# A nanobody against a Trichophyton protein phosphatase 2A regulatory B subunit

A phenylalanine stands at the heart of this site, on a helical surface flanked by a glutamate, a tyrosine and a largely hydrophobic loop. It belongs to the protein phosphatase 2A regulatory B subunit of Trichophyton, of which the sequence here may be a single domain.

Target: MHKVKSLSMYHPQLAYCIVQFLEKDAALTEEVVLGLLRYWPKVNSTKEVMYLNEVEDIFEVMEPAEFVKVQEPLFHQLAKSVASPHFQVAERALYFWNNEYFCNLVGDNVEVILPIMFAPLYENSQGHWNRYVGCDTILI

Starting nanobody: EVQLVESGGGLVQAGGSLRLFCAASGFTISNATMAWLRQAPGKRREWVALITSKGYISYADSVKDRFTISRDNAKNTVSLQMNSLKPEDTAIYFCARILSIRRFLWGQGTQVTVSS

Computed backbone of the complex, before any changes:
């Protein structure tokens, strides 16, 4: 199946299979994540939310060693999504901070991730304090 | 008592340079994420630059390539070198320790005024 077609036509079963595959073979994590980033939707906010859903599902099964390999490009994209003018995209990206395993991975790598994420997270905290409740473990 | 005291603010012509200093007491900056923020009249406080305990640095787009954050662990100070200053850089500049995305320890601020 053509990569662009499958991502254009997001299929929950395909997304589920990818996660199951990564659980069995963590070494493929980098290739899968970089593939998602290469074909990340630039204008379609509905597809971007679906990509964010898939990324969270991948985080749930991601080995810490694989996280380290992909954290920079992945969080650069997540920063763009948090800064998105589309409310649904920004909100979905902010919801990652309600995920305990995600927060633990970020906390273990805060020195790399904070410089990438601070600007959009700070700007969002200034505008709508009640909309973002996430964990404060991102900083020590 | 934990304190941050900014200095080095003043009046400068557009295109000029200024260096701000932030003296920290009551904690060791080498173990902290330190930042500069600024607030122009009638605007919200905006982030300018940060430096992590391990030396990772990030800048706001509006100041990238013109401002340089650094620290001197021996003096327990953080500095902000500001070059090619513009009137829109006019603001009160605050040194801060970032404790979390929502929790900051602030200094009193130092005024920087850039005249055209």
């Amino acid at each position: 199946m053509h990569k662009v077609k499958s991502l254009s036509m997001y299929h929950p079963q395909l997304a589920y299979c990818i996660v199951q595959f990564l659980e069995k073979d963590a070494a493929l994590t980098e290739e899968v994540v970089l593939g998602l980033l290469r074909y990340w939707p630039k204008v379609n906010s509905t597809k971007e939310v679906m990509y964010l859903n898939e990324v969270e599902d991948i985080f749930e099964v991601m080995e810490p060693a694989e996280f380290v390999k992909v954290q920079e490009p992945l969080f650069h994209q997540l920063a763009k999504s948090v800064a998105s003018p589309h409310f649904q995209v920004a909100e979905r990206a902010l919801y990652f901070w309600n995920n305990e395993y995600f927060c633990n991975l970020v906390g273990d790598n805060v020195e790399v991730i904070l410089p990438i994420m601070f600007a959009p997270l700070y700007e969002n905290s200034q505008g709508h304090w009640n909309r973002y409740v996430g964990c404060d473990t991102i900083l020590i | 008592e934990v304190q941050l005291v900014e200095s080095g603010g003043g009046l400068v012509q557009a295109g000029g340079s200024l260096r701000l200093f932030c003296a920290a007491s009551g904690f060791t900056i080498s173990n902290a994420t330190m930042a500069w923020l600024r607030q122009a009249p009638g605007k919200r406080r905006e982030w300018v630059a940060l430096i992590t305990s391990k030396g990772y640095i990030s800048y706001a787009d509006s100041v990238k390539d013109r401002f340089t954050i650094s620290r001197d662990n021996a003096k327990n100070t953080v500095s902000l070198q500001m070059n090619s200053l513009k009137p829109e850089d006019t603001a009160i500049y605050f040194c801060a320790r970032i404790l979390s995305i929502r929790r900051f320890l602030w200094g009193q601020g130092t005024q920087v005024t850039v005249s055209s």

Binding has not been measured, and every structure and effect described is a computed prediction. Numbering is sequential along each chain and follows no antibody scheme.

At the start, the nanobody's W47, L50, I98, I101 and F104 surround target F118, and its L37, R45 and F104 meet target Y122. CDR2 lies over target E111 and P115, while CDR3 reaches target W129, D136 and L139.

## Step 1: K54D+S58D+R102S

Binder K54 hydrogen-bonds through its backbone to target E111, S58 bonds to the backbone of target P115, and R102 rests on target W129. The variant is predicted to fall far short of the starting design and has no reliable placement. Two new carboxylates near E111 may be repelled, though no replacement is tested alone.

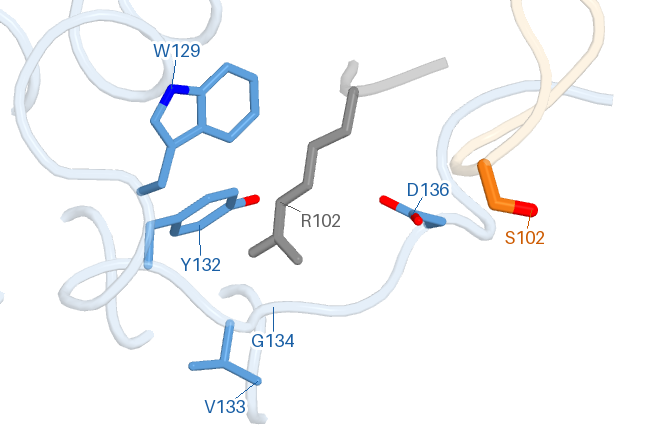
R102S overlaid on the earlier pose near target W129 and D136, with the old side chain gray, the new one orange and target residues blue. Each close-up shows one of several predicted models, with close polar atoms joined by dashes; the text counts only contacts that most of the models share.

## Step 2: S53P

Binder S53 hydrogen-bonds to target E111. We would expect binding on par with the starting design, which stays. Proline only grazes E111, while binder R102 gains a salt bridge to target D136. The serine's bond seems dispensable, or at least easily offset.

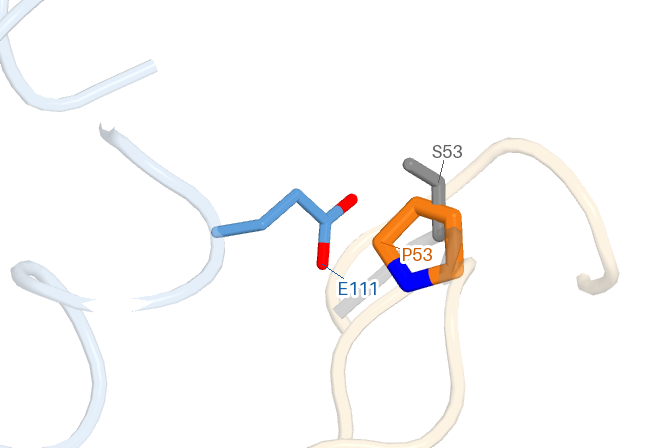
S53P beside target E111.

## Step 3: L50Y+K54N

Binder L50 lies against target P115 and F118, and K54 against target E111. The variant is modelled to associate far less readily, with no dependable binding position. Tyrosine may be too large for the leucine's place, but the asparagine could also contribute.

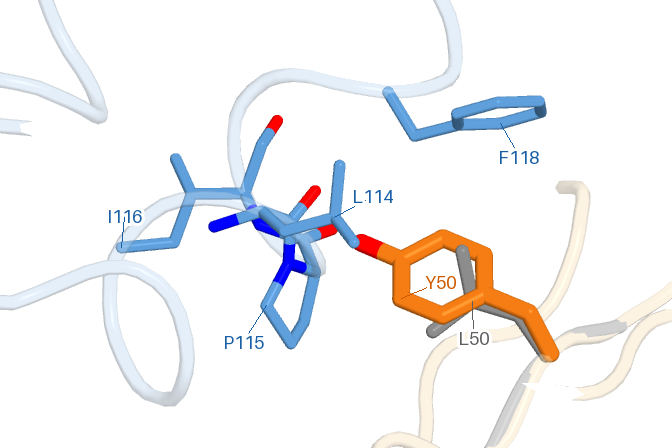
L50Y overlaid on the earlier pose near target L114, P115 and F118.

## Step 4: S53H+Y56F+S100K

Binder S53 bonds to target E111, Y56 touches target E111 and V112, and S100 touches target D136 and L139. Together the replacements greatly weaken predicted binding. No credible arrangement emerges, so contacts cannot identify the cause.

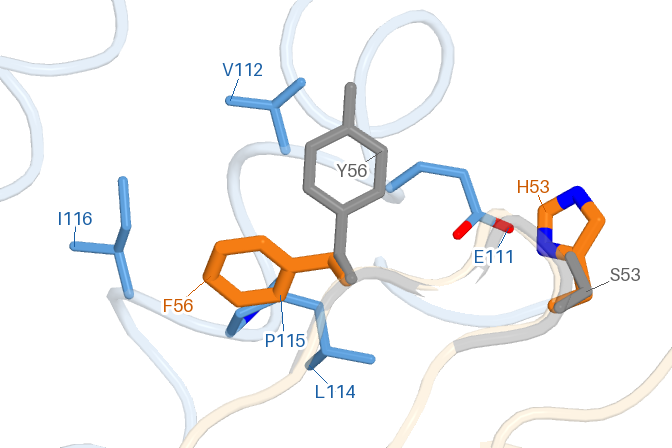
Y56F+S53H overlaid on the earlier pose near target E111, V112 and P115.

## Step 5: L50E+S53Y+I57V

Binder L50 covers target P115 and F118, S53 bonds to target E111, and I57 skims target P115. With these replacements, the complex is expected to be far less stable. Its geometry is uncertain, but burying a glutamate against a hydrophobic patch is a plausible cost.

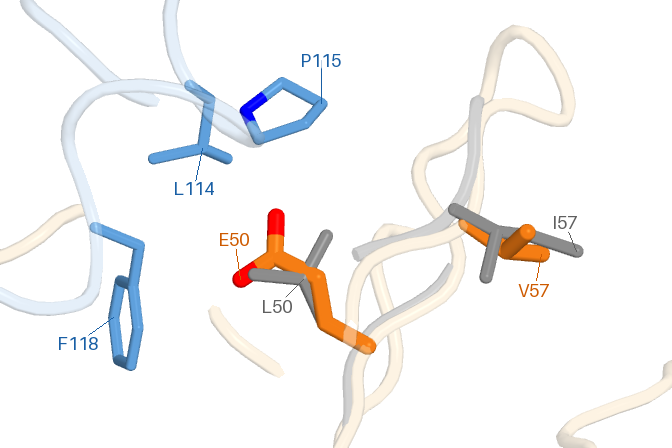
L50E+I57V overlaid on the earlier pose near target L114, P115 and F118.

## Step 6: T52R+R102Y

Binder T52 bonds to target E111 and touches P115, while binder R102 leans on target W129. The pair is predicted to underperform the starting design by a wide margin, and the nanobody finds no settled position. A long arginine may crowd the threonine's site, although its effect cannot be separated from the tyrosine's.

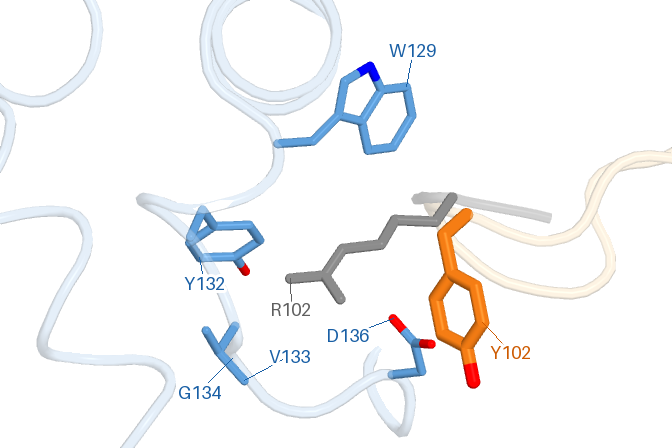
R102Y overlaid on the earlier pose near target W129, Y132 and D136.

## Step 7: S53T+S100T

Binder S53 bonds to target E111, and S100 sits against target D136 and L139. Expected binding is about level with the starting design, which is retained. T53 bonds to E111, now through its backbone too, while T100 touches only D136. Keeping both hydroxyls probably keeps the disturbance small.

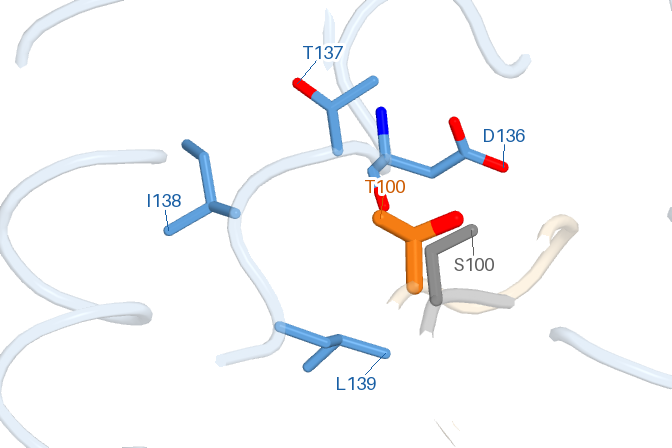
S100T beside target D136, T137, I138 and L139.

## Step 8: K54E+S58E

Binder K54 contacts target E111, and S58 bonds to the backbone of target P115. The variant is predicted to associate far less readily and cannot be placed with confidence. As in step 1, acids at both positions appear to suit the surroundings of E111 poorly.

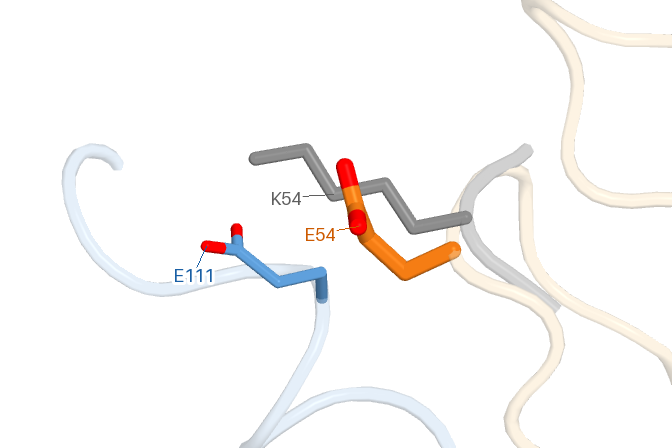
K54E beside target E111.

## Step 9: S53R+S58K

These binder serines hydrogen-bond to target E111 and the P115 backbone, respectively. Replacing them weakens computed binding. R53 reaches target I140, K58 merely rests on P115, and binder I98 loses target L139. Neither new charge pairs with E111, so there is apparently little to repay the lost contacts.

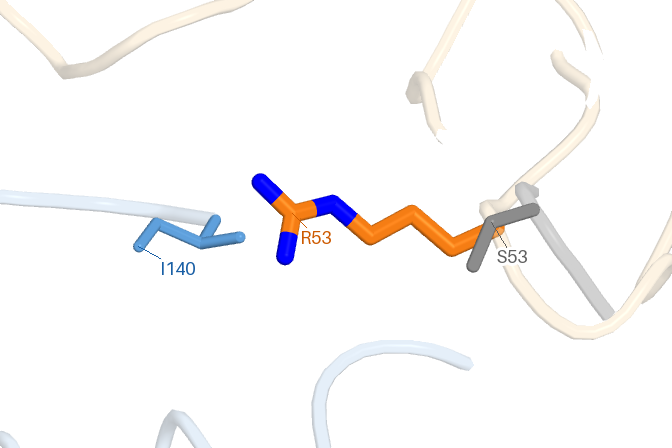
S53R near target I140, with the old binder overlaid on the new pose.

## Step 10: S53T+I57L

Binder S53 bonds to target E111, and I57 brushes target P115. With both replaced, the modelled complex is about as stable as before, and the starting design stays. T53 keeps the bond and L57 remains peripheral, which likely explains the tie.

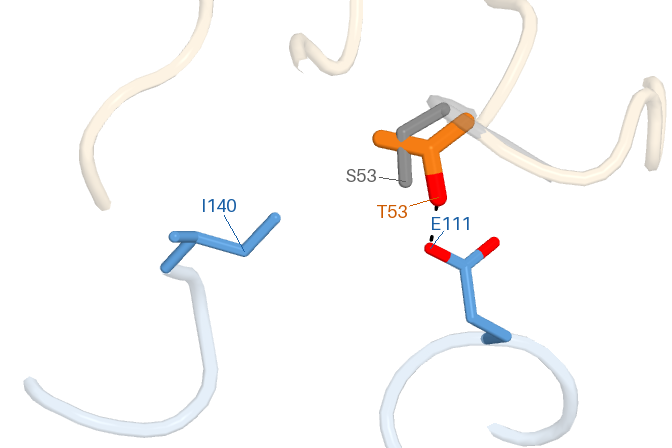
S53T near target E111 and I140.

## Step 11: T52H

Binder T52 hydrogen-bonds to target E111 and lies against P115. The variant is predicted to outperform the starting design and becomes the best design so far.

H52 nestles against target V110, L114 and I140 and bonds to the backbone of target L139. Binder Y56 trades target V112 for V110, while S53 loses its bond to target E111 and K54 its packing there. The flat, polar ring seems to bridge helix and loop, a gain that outweighs those losses.

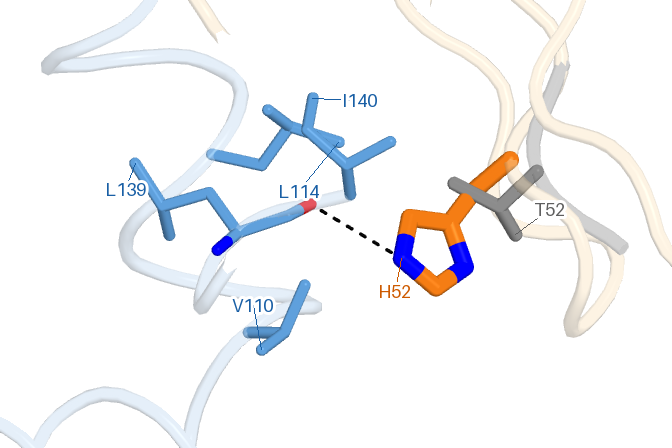
T52H among target V110, L114, L139 and I140, with the old binder overlaid on the new pose.

## Step 12: R102P

In the T52H design, binder R102 forms a salt bridge with target D136 and bonds to the backbone of target N130. We would expect far weaker binding from the variant. P102 meets target W97, L121 and W129 in a different binding arrangement. In this setting, the arginine's polar contacts may be what holds CDR3 in position.

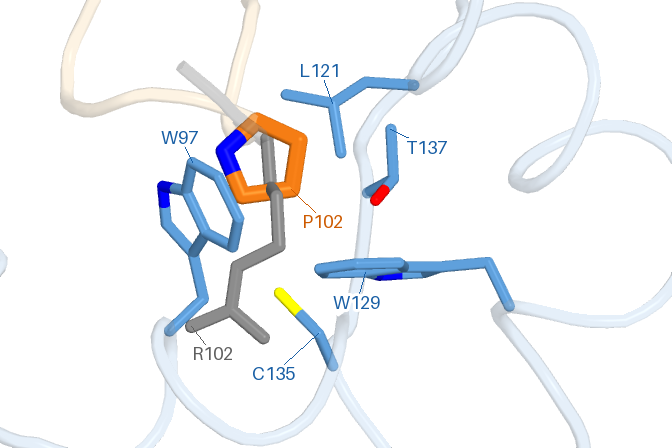
R102P near target W97, L121 and W129, with the old binder overlaid on the new pose.

## Step 13: Y56F+S58I

Binder Y56 touches target V110 and E111, and S58 touches target P115. The variant is predicted to associate far more readily than the best design so far, and both replacements carry forward.

F56 spreads across target V110, E111, L114 and P115, and I58 joins it on the last two. Binder K54 gains target V110, and the I101 backbone bonds to target D136. Shedding two hydroxyls probably lets CDR2 seal this mostly nonpolar patch from water. Neither replacement earns sole credit, and Y56F also belongs to the unfavorable set in step 4.

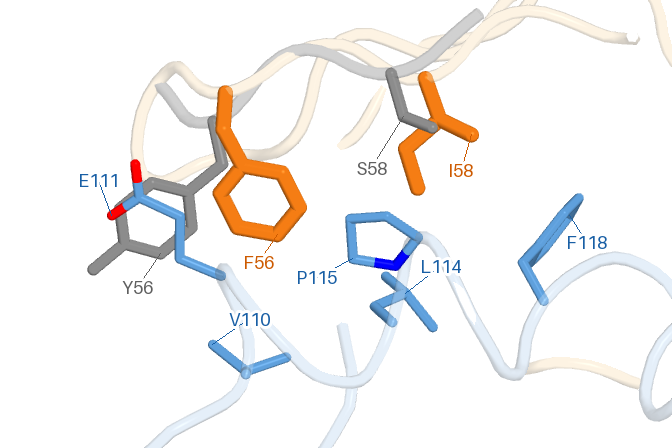
Y56F+S58I against target V110, E111, L114 and P115.

## Step 14: K54L+L99F+R102P

Binder K54 rests on target V110, while L99 skims target T137 and I140. R102 now has only glancing contacts, including target N130 and D136. The three replacements strengthen predicted binding and are kept.

P102 settles on target W129 and T137, whereas L54 and F99 hardly reach the target. Binder I101 gives up target D136 for I140 and a backbone-to-backbone bond with I138. Target L139 gains binder S100 but loses its bond to H52. Unlike in step 12, proline displaces no salt bridge, which may explain why it is tolerated, though the gain belongs to the whole set.

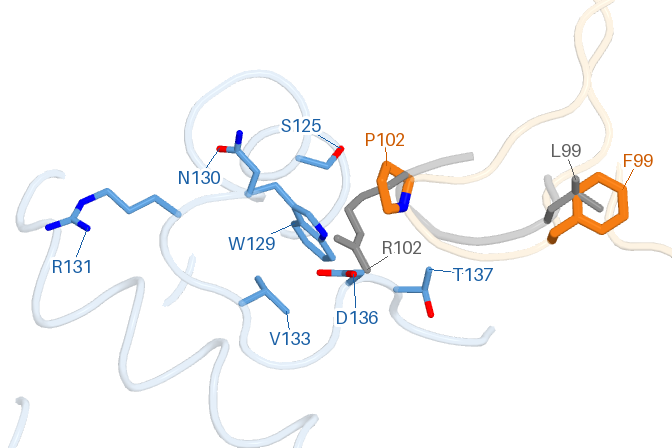
R102P+L99F near target W129, D136 and T137.

## Step 15: L54F+R103I

Binder L54 grazes target V110, and R103 lies on target T137. With these replacements, the complex is expected to be far less stable. F54 presses on V110, but I103 has no lasting contact and the nanobody shifts. H52 loses a bond to the backbone of target I140, S100 leaves target L139, and I101 leaves target W129. Either replacement could drive this slippage.

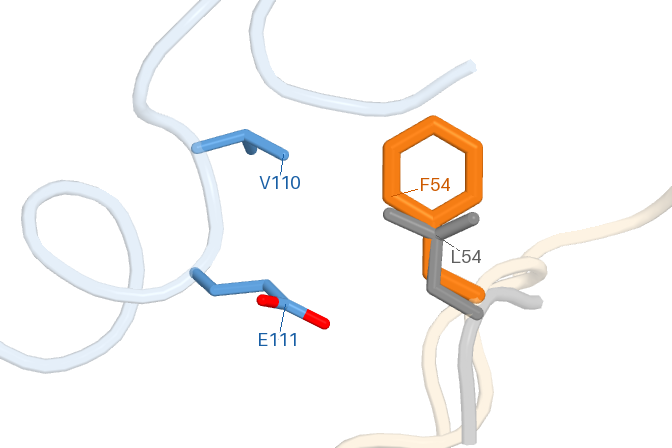
L54F beside target V110 and E111.

## Step 16: I58P+I101V

Binder I58 covers target L114 and P115. I101 fits among target F118, L121, W129 and I140 and pairs backbones with I138. The variant is predicted to trail the best design so far by a large margin.

P58 keeps only P115, V101 loses I138 and I140, and the framework's R45 and W47 lose contacts with target Y122. The smaller side chains probably underfill their sites, and proline may also distort the backbone.

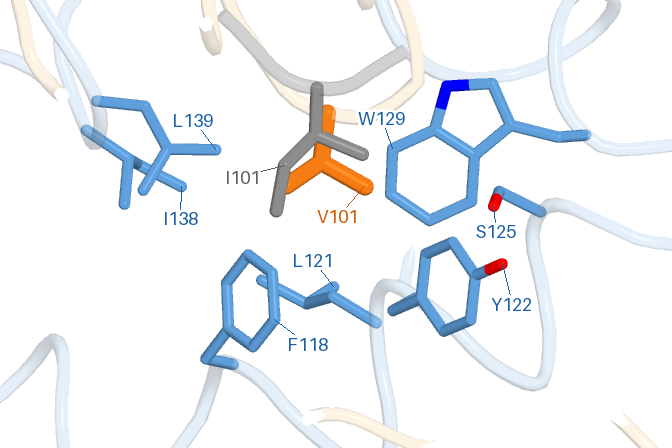
I101V among target F118, L121, W129 and I138.

## Step 17: L50F+L54I+I101G

Binder L50 touches target F118, L54 brushes target V110, and I101 fills the hollow between target F118 and I140. We would expect far weaker binding, and no trustworthy placement results. Glycine likely empties that hollow, while phenylalanine may crowd F118.

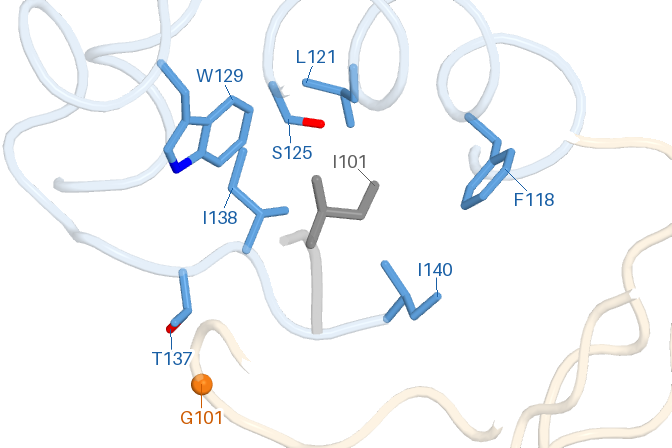
I101G overlaid on the earlier pose among target F118, L121, W129 and I140.

## Step 18: F56L+I58S+S100N

Binder F56 and I58 share target L114 and P115, with F56 extending to V110 and E111, and binder S100 touches target L139. The variant is modelled to associate far less readily. It docks differently, with L56 grazing target E111, S58 bonding to that residue's backbone, and N100 just reaching target C103. Loss of the hydrophobic cover on L114 and P115 is a likely cause.

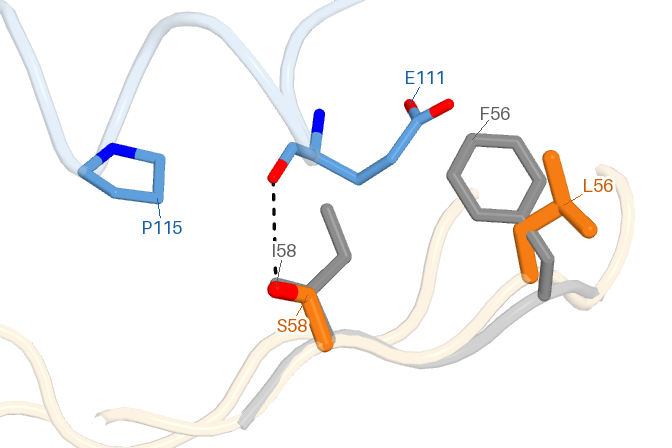
F56L+I58S near target E111 and P115, with the old binder overlaid on the new pose.

## The resulting design

The best design overall comes from step 14 and carries T52H+K54L+Y56F+S58I+L99F+R102P. It is predicted to bind far better than the start, through a confidently modelled interface.

Final nanobody: EVQLVESGGGLVQAGGSLRLFCAASGFTISNATMAWLRQAPGKRREWVALIHSLGFIIYADSVKDRFTISRDNAKNTVSLQMNSLKPEDTAIYFCARIFSIPRFLWGQGTQVTVSS

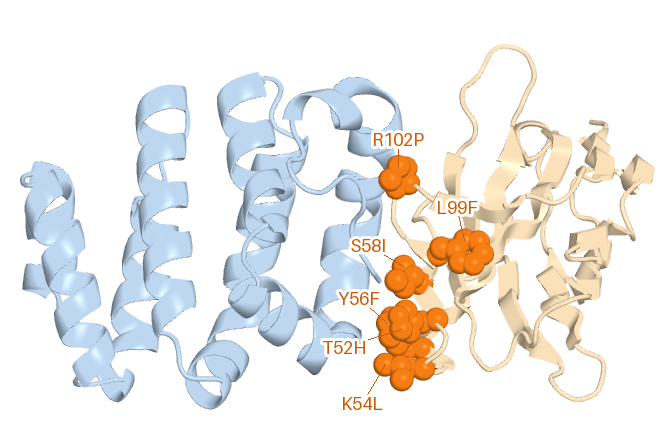
The whole final complex, with the target pale blue, the binder pale orange and side chains that differ from the start as orange spheres.

## What this target wants

The predictions favor broad hydrophobic cover, secured by hydrogen bonds to the backbone of the target's loop. Binder W47, L50, I98 and I101 enclose target F118, while L37, R45, W47 and F104 hold target Y122.

In CDR2, they favor histidine at 52, the only gain isolated by a single replacement, which finally bonds to the backbone of target I140. Phenylalanine at 56 and isoleucine at 58 together suit target L114 and P115. Position 53 accepts serine, threonine or proline in the starting design. In CDR3, isoleucine is favored at 101, and proline at 102 suits only a setting where arginine has already lost its polar contacts.

The predictions disfavor paired acids at 54 and 58, paired bases at 53 and 58, aromatic or acidic residues at 50, and smaller side chains in place of F56, I58 or I101. Each of these cautions rests on replacements made in combination.